# Minibinder designs against a bacterial cyclic nucleotide-binding domain-containing protein

Target sequence: MSTNENQLPAQGFLASLADHEREALHRLGEELSFGEAEPVIQEGTSQDHLYVLLKGRCKVLQKHVAPAVTAWLEEGDSFGEVNLFDLEQQGASASVQGAENIVVWRIDRNSLNTFIASHPDASLRLVVGLATLLSKRLRSVNEHVKKMSVWTRS

Starting binder sequence: MSFFSKGKITKEDLEEAYEDFLELMKESKENMKIYHKHSDELKRLSKAIEALFKLAFELFKKLQ

Every structure and effect reported here came from computation, and none was measured.

## Design 1

Tyr35Leu + His38Thr + Ala56Glu was flagged as probably binding far more loosely than the starting design. Binder position 35, in the loop between the helices, moved from target Val145 to Met148, while Thr38 kept only a faint version of the histidine's contact with target Val145. In the second helix, Glu56 pressed against target Leu124, Val127 and Val128, which alanine had only grazed. Burying a charge among these hydrocarbon side chains was a plausible cost, though it was not tested alone.

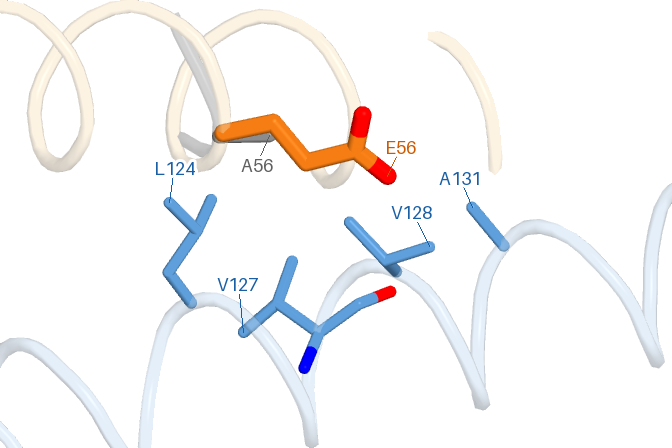
Ala56Glu beside target Leu124, Val127, Val128 and Ala131, with the old side chain gray, the new one orange and target residues blue. Here and below, any dashes link polar atoms that lie close in one sampled model; the text counts only contacts that most of the models share.

## Design 2

With Ser28Pro + Leu42Gly + Leu59Ala, predicted binding went down. The binder's Ser28 and Asn31 hydrogen bonds to target Asn142 both disappeared. Gly42 gave up the leucine's packing against target Val141, and Ala59 kept target Leu124 but lost Ser123. Proline and glycine can also destabilize helices, so several explanations remained open.

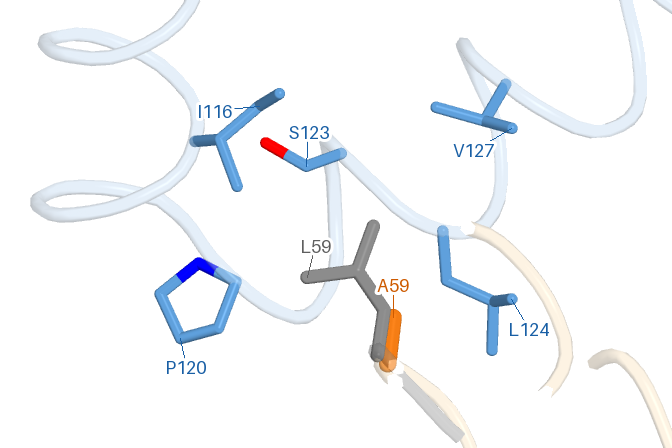
Leu59Ala near target Pro120, Ser123, Leu124 and Val127.

## Design 3

The verdict on Leu45Tyr + Ala48Asp + Phe60Ser was strongly destabilizing for predicted binding. All three sat in the binder's second helix. Tyr45 retained target Arg137 and Leu138 and added Leu134, but Asp48 and Ser60 only brushed target Val82 and Leu124, respectively, where their predecessors had packed. Polar groups probably suited these greasy sites poorly.

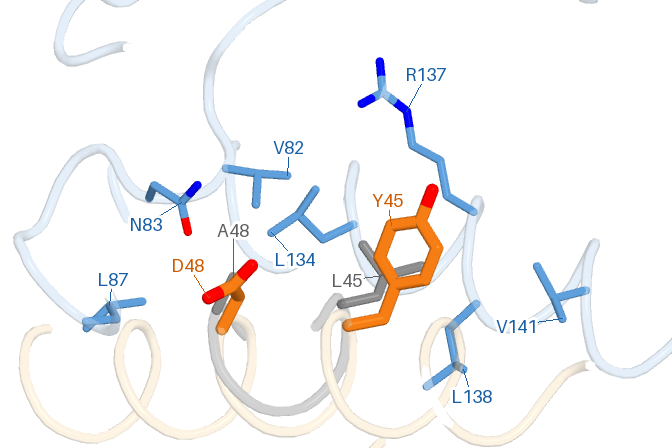
Leu45Tyr + Ala48Asp among target Val82, Asn83, Leu134, Arg137 and Leu138.

## Design 4

Asp13Gln was probably indistinguishable in binding from the working design, which was still the starting sequence. Neither residue at this position in the binder's first helix made lasting contact with the target, which may explain why the charge was dispensable.

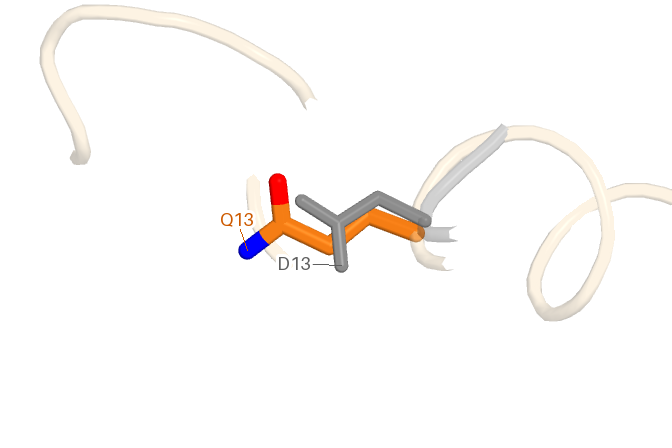
Asp13Gln, with no target residue near enough to draw.

## Design 5

Lys47Phe moved predicted binding in neither direction. The binder's lysine had formed a salt bridge with Glu88 in a target loop, whereas phenylalanine merely skimmed target Asp86. That salt bridge apparently contributed little, as is common for ion pairs exposed to water.

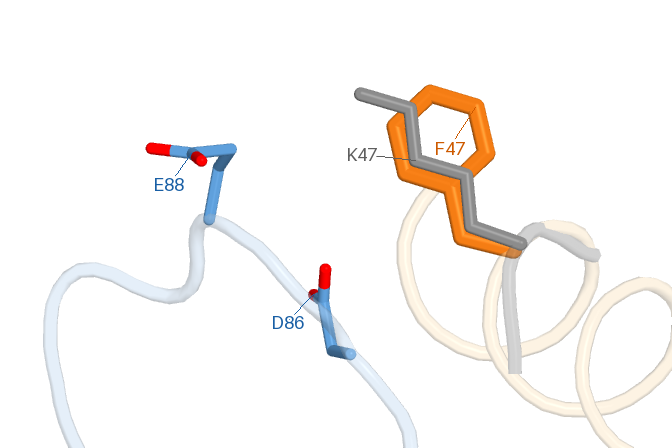
Lys47Phe beside target Asp86 and Glu88.

## Design 6

Ile9Thr + Glu27Ile + Phe53Val was predicted to be strongly destabilizing for binding. In the binder's N-terminal loop, Ile9 had covered target Leu124, Arg125 and Val128, but threonine reached only Leu124. Val53 lost the phenylalanine's contact with target Ala131. Ile27 still lay against target Asn142 and removed a like-charge pairing with target Glu143. Lost hydrophobic packing may have outweighed any electrostatic relief.

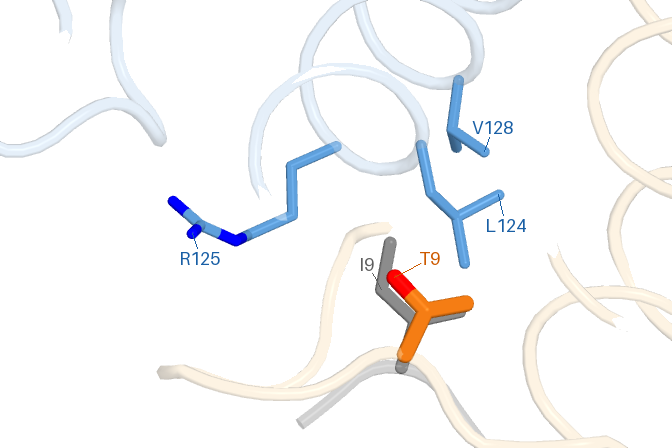
Ile9Thr beside target Leu124, Arg125 and Val128.

## Design 7

Phe4Tyr + Glu27Ala + Phe53Pro came out as probably far looser than the working design. Previously, binder Phe4 had grazed target Ser16, while Glu27 and Phe53 had rested on target Asn142 and Ala131. The variant could not be placed reliably, so its contacts offered no explanation. Proline in the middle of the second helix was a reasonable suspect, since it cannot donate a backbone hydrogen bond.

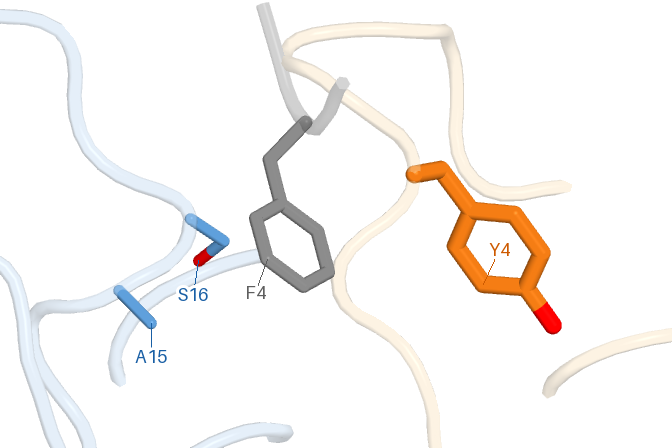
Phe4Tyr near target Ala15 and Ser16, with the variant laid onto the earlier design's pose.

## Design 8

For Glu41Ile, predicted binding stayed about level. Near the start of the binder's second helix, glutamate had packed against target Val141, while isoleucine only brushed Val141 and Ser93. A salt bridge appeared between binder Glu27 and target Lys146, but the more hydrophobic side chain brought no net benefit.

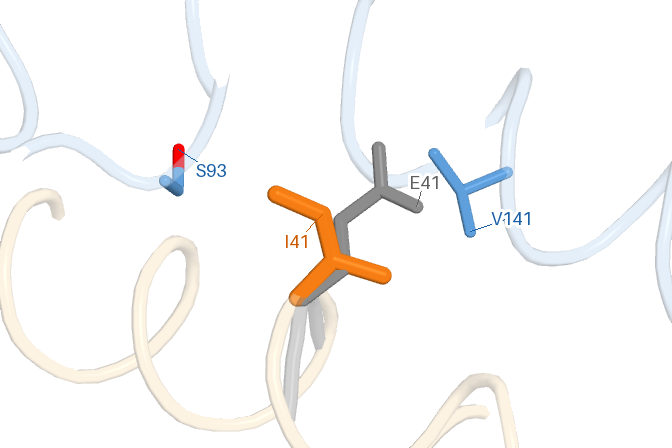
Glu41Ile beside target Ser93 and Val141.

## Design 9

The computed verdict on Phe4Tyr + Asp40Ser + Leu52Ala was neutral for binding. Binder Tyr4 settled against target Ser16, and Ser40 lost a marginal contact with target Gln90. Ala52 kept target Phe85 and Ala131 but no longer reached Val127 or Leu130. New contacts, including binder Ala51 against target Phe85, may have compensated. Tolerance of Tyr4 here made it an unlikely cause of the result in design 7.

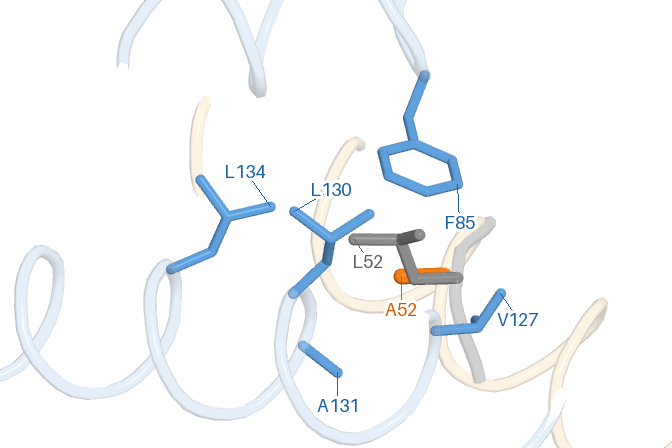
Leu52Ala among target Phe85, Val127, Leu130, Ala131 and Leu134.

## Design 10

Leu52Arg was flagged as probably looser than the working design. The binder's arginine kept the leucine's contacts with target Phe85, Val127 and Ala131, exchanged Leu130 for Leu134, and hydrogen-bonded to the backbone of target Glu81. Since alanine had been tolerated, the likely problem was a bulky, charged group in a nonpolar pocket, which the hydrogen bond did not offset.

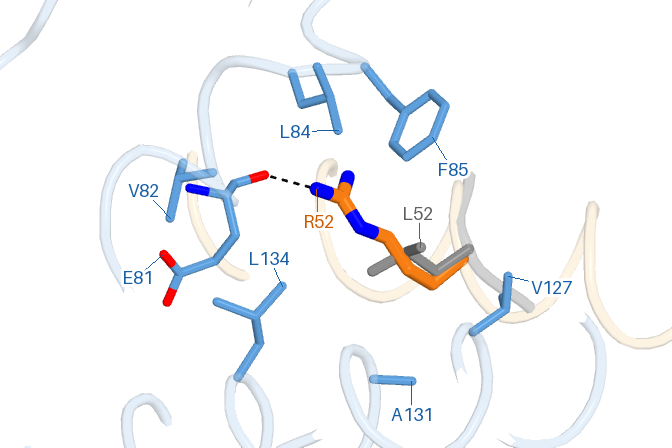
Leu52Arg among target Glu81, Phe85, Val127, Ala131 and Leu134.

## Design 11

Arg44Ser + Lys47Trp + Phe53Leu left predicted binding essentially unchanged. Binder Arg44 had lain against target Gln90 and Ser93 and hydrogen-bonded to the Gly91 backbone; serine bonded to target Asp86 instead. Trp47 replaced the salt bridge to target Glu88 with packing, and Leu53 preserved the contact with target Ala131. This polar target loop seemed to accept quite different partners.

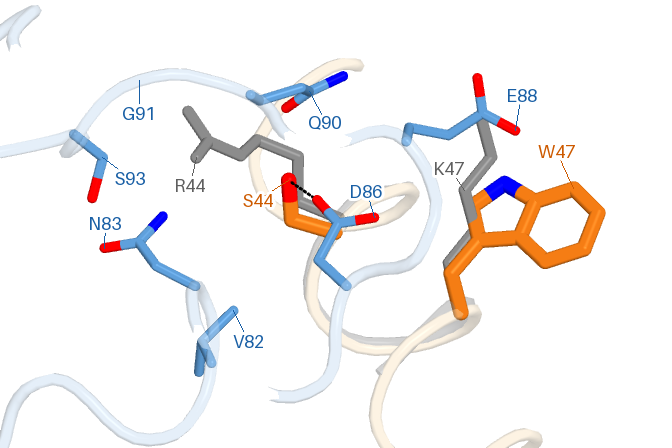
Arg44Ser + Lys47Trp beside target Asp86, Glu88, Gln90, Gly91 and Ser93.

## Design 12

Ile34Ala + Leu45Phe + Ile49Thr was judged strongly destabilizing for modelled binding. Binder Ala34 lost only a glancing contact with target Arg153. More tellingly, Leu45 and Ile49 had both packed against target Leu138, and neither replacement did: Phe45 lay on target Val82 and Arg137, and Thr49 on Ala131 and Leu134. The aliphatic pair probably fitted this hydrophobic helix face better, although their separate contributions were unresolved.

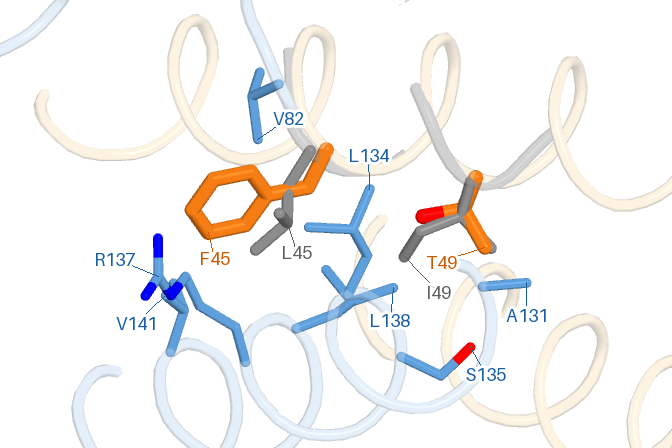
Leu45Phe + Ile49Thr among target Val82, Ala131, Leu134, Arg137 and Leu138.

## Design 13

Ile34Leu probably bound about as tightly as the working design. At the end of the binder's first helix, it exchanged a light touch on target Arg153 for packing against Ser149. This peripheral site seemed indifferent to the branching of the side chain.

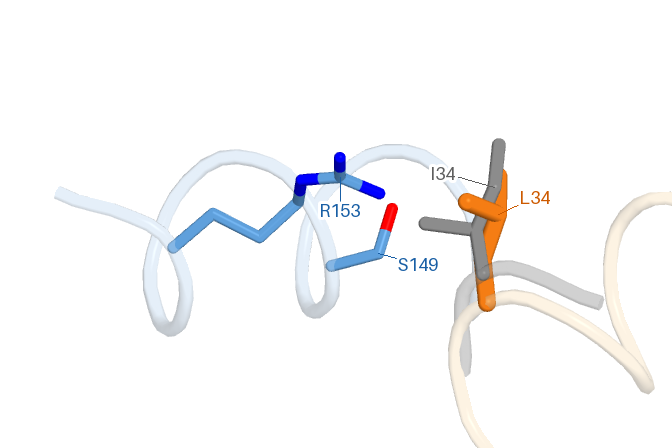
Ile34Leu beside target Ser149 and Arg153.

## Design 14

The predicted direction of binding for Phe4Leu + Asn31Asp + Phe60Met was downward. Binder position 4 shifted from target Ser16 to Val128, and Met60 kept the contact with target Leu124. Asp31 still packed against target Val145 but lost the asparagine's hydrogen bond to target Asn142. Removing the amide donor was a plausible cause, though the other substitutions could have contributed.

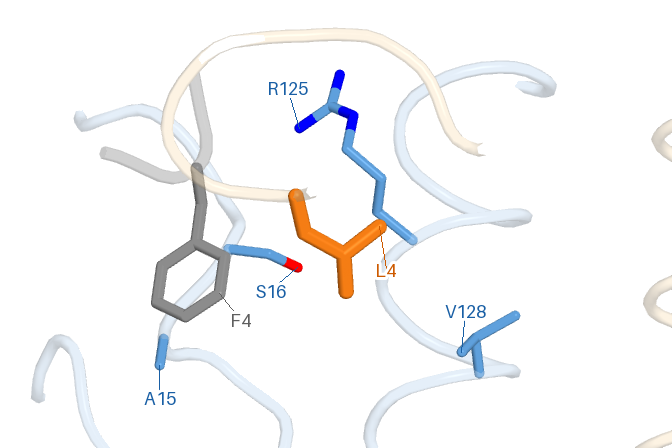
Phe4Leu near target Ala15, Ser16, Arg125 and Val128.

## Design 15

The verdict on Leu14Gly + Phe21Tyr + Leu55Ala was heavily destabilizing for predicted binding. The original binder residues had, respectively, grazed target Val128, packed against Leu138 and packed against Val127. No trustworthy arrangement emerged for the variant. Shrinking two leucines and adding a hydroxyl may have disturbed the binder's own core as well as the interface.

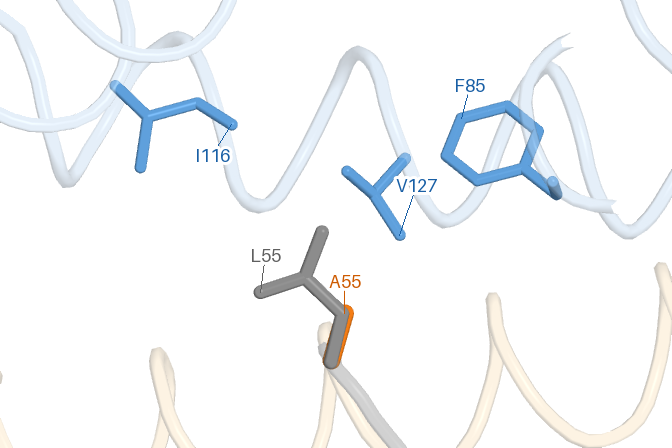
Leu55Ala near target Phe85, Ile116 and Val127.

## Design 16

Ala51Pro was flagged as probably tighter than the working design and replaced it. Alanine in the binder's second helix had only skimmed target Phe85. Proline packed against target Leu87, and nearby binder Ala48 gained contact with Phe85. Proline usually strains a helix, but here its ring, or a small adjustment of the backbone, may have improved the fit to the target loop.

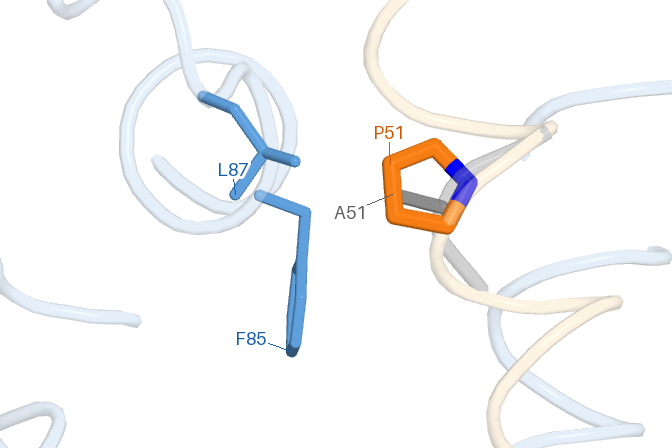
Ala51Pro beside target Phe85 and Leu87.

## Design 17

Ile9Met, made on the design carrying Pro51, lowered predicted binding. The binder's methionine touched the same target residues as isoleucine, Leu124, Arg125 and Val128, so the contacts did not explain the decline. A stiffer, branched side chain may have anchored the loop better.

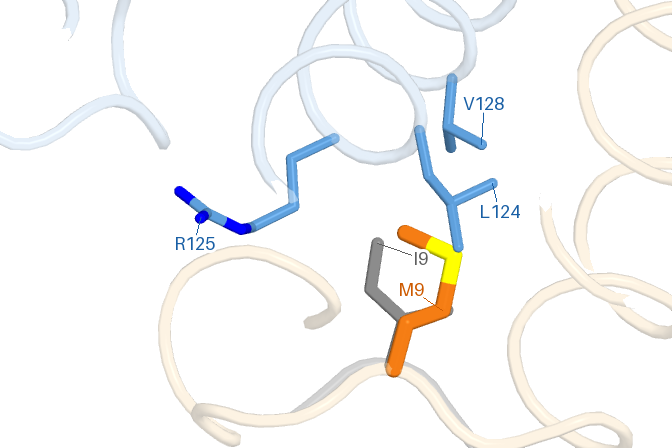
Ile9Met beside target Leu124, Arg125 and Val128.

## Design 18

Ser5Gly + Tyr35Ser + Lys47Arg was predicted to stabilize binding and became the working design, with Pro51 retained. Binder Gly5 brushed target Ser16, where serine had made no lasting contact. Ser35 kept target Val145 but gave up the tyrosine's packing and backbone hydrogen bond with Met148, while binder His38 gained packing against that methionine.

Binder Arg47 still lay against target Glu88, but its salt bridge went to Asp86, and it added a hydrogen bond to Gln90. Arginine's broad guanidinium group can engage several polar partners, which may have helped, but no substitution was isolated.

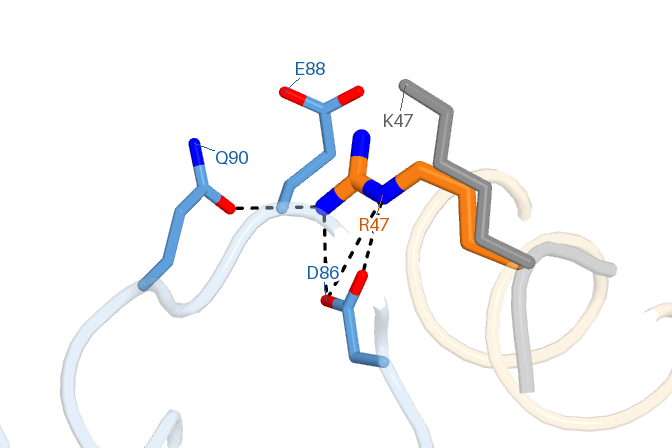
Lys47Arg beside target Asp86, Glu88 and Gln90.

## Design 19

Ser28Ala + Pro51Ser + Glu58Lys was probably indistinguishable in binding from the working design and was not carried forward. Binder Ala28 hydrogen-bonded to target Asn142 through its backbone, suggesting that the serine hydroxyl was dispensable. Ser51 traded packing on target Leu87 for a hydrogen bond to the backbone of target Phe85, so proline was apparently not the only way to engage this loop. Position 58 stayed clear of the target throughout.

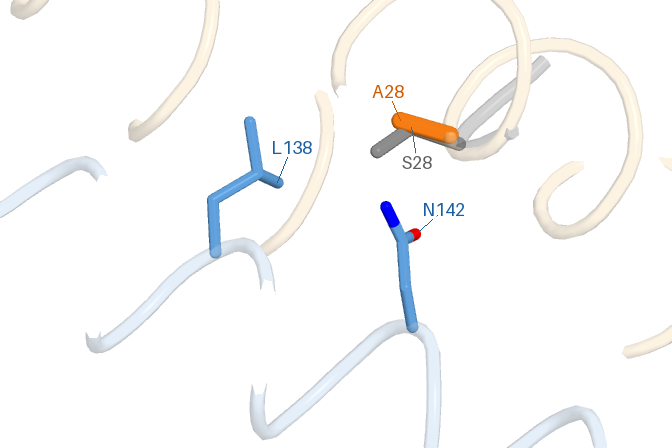
Ser28Ala beside target Leu138 and Asn142.

## The resulting binder

Design 18 was the best overall, carrying Ser5Gly + Tyr35Ser + Lys47Arg + Ala51Pro. It was predicted to bind better than the starting design, with a confidently modelled interface.

Final binder sequence: MSFFGKGKITKEDLEEAYEDFLELMKESKENMKISHKHSDELKRLSRAIEPLFKLAFELFKKLQ

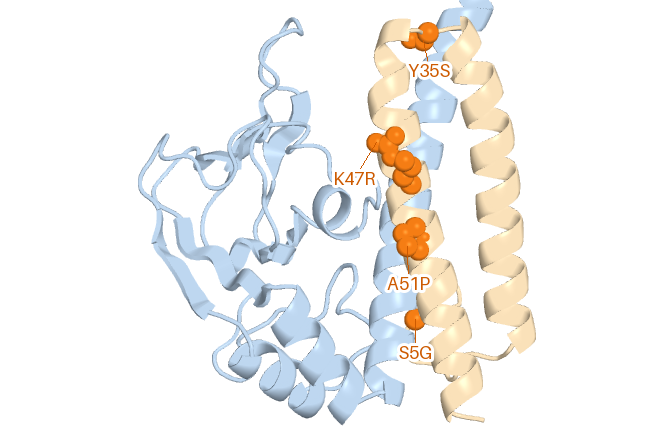
The whole final complex, with the target pale blue, the binder pale orange and side chains that differ from the start as orange spheres.

## What the predictions favored

The predictions favored nonpolar coverage of the target's helical surface from Leu124 to Val145. Binder Ile9, Leu55, Leu59, Phe60 and Leu63 covered the region around target Leu124, Val127 and Val128, with isoleucine preferred over methionine at position 9. Binder Phe21, Leu24, Leu45 and Ile49 gathered around target Leu138, and Leu42 met Val141. Binder positions 48 and 52 suited small or aliphatic residues against target Val82 and Phe85, while position 53 accepted phenylalanine or leucine against Ala131.

At the polar edges, the better designs kept binder Asn31 hydrogen-bonded to target Asn142. Proline at binder position 51, facing target Leu87, gave the only isolated gain, and serine was tolerated there alongside other substitutions. Arginine at position 47 suited the acidic target loop, although aromatic residues were also accepted. Substitutions at binder positions 13, 34 and 41 made little difference alone.

The clearest thing to avoid was charge in the hydrophobic patch, shown directly by binder Arg52 and suggested by Asp48 and Glu56. Designs with proline at 28 or 53, aromatic residues at 45, or several shrunken hydrophobic side chains were also disfavored, but those warnings rested on combined substitutions.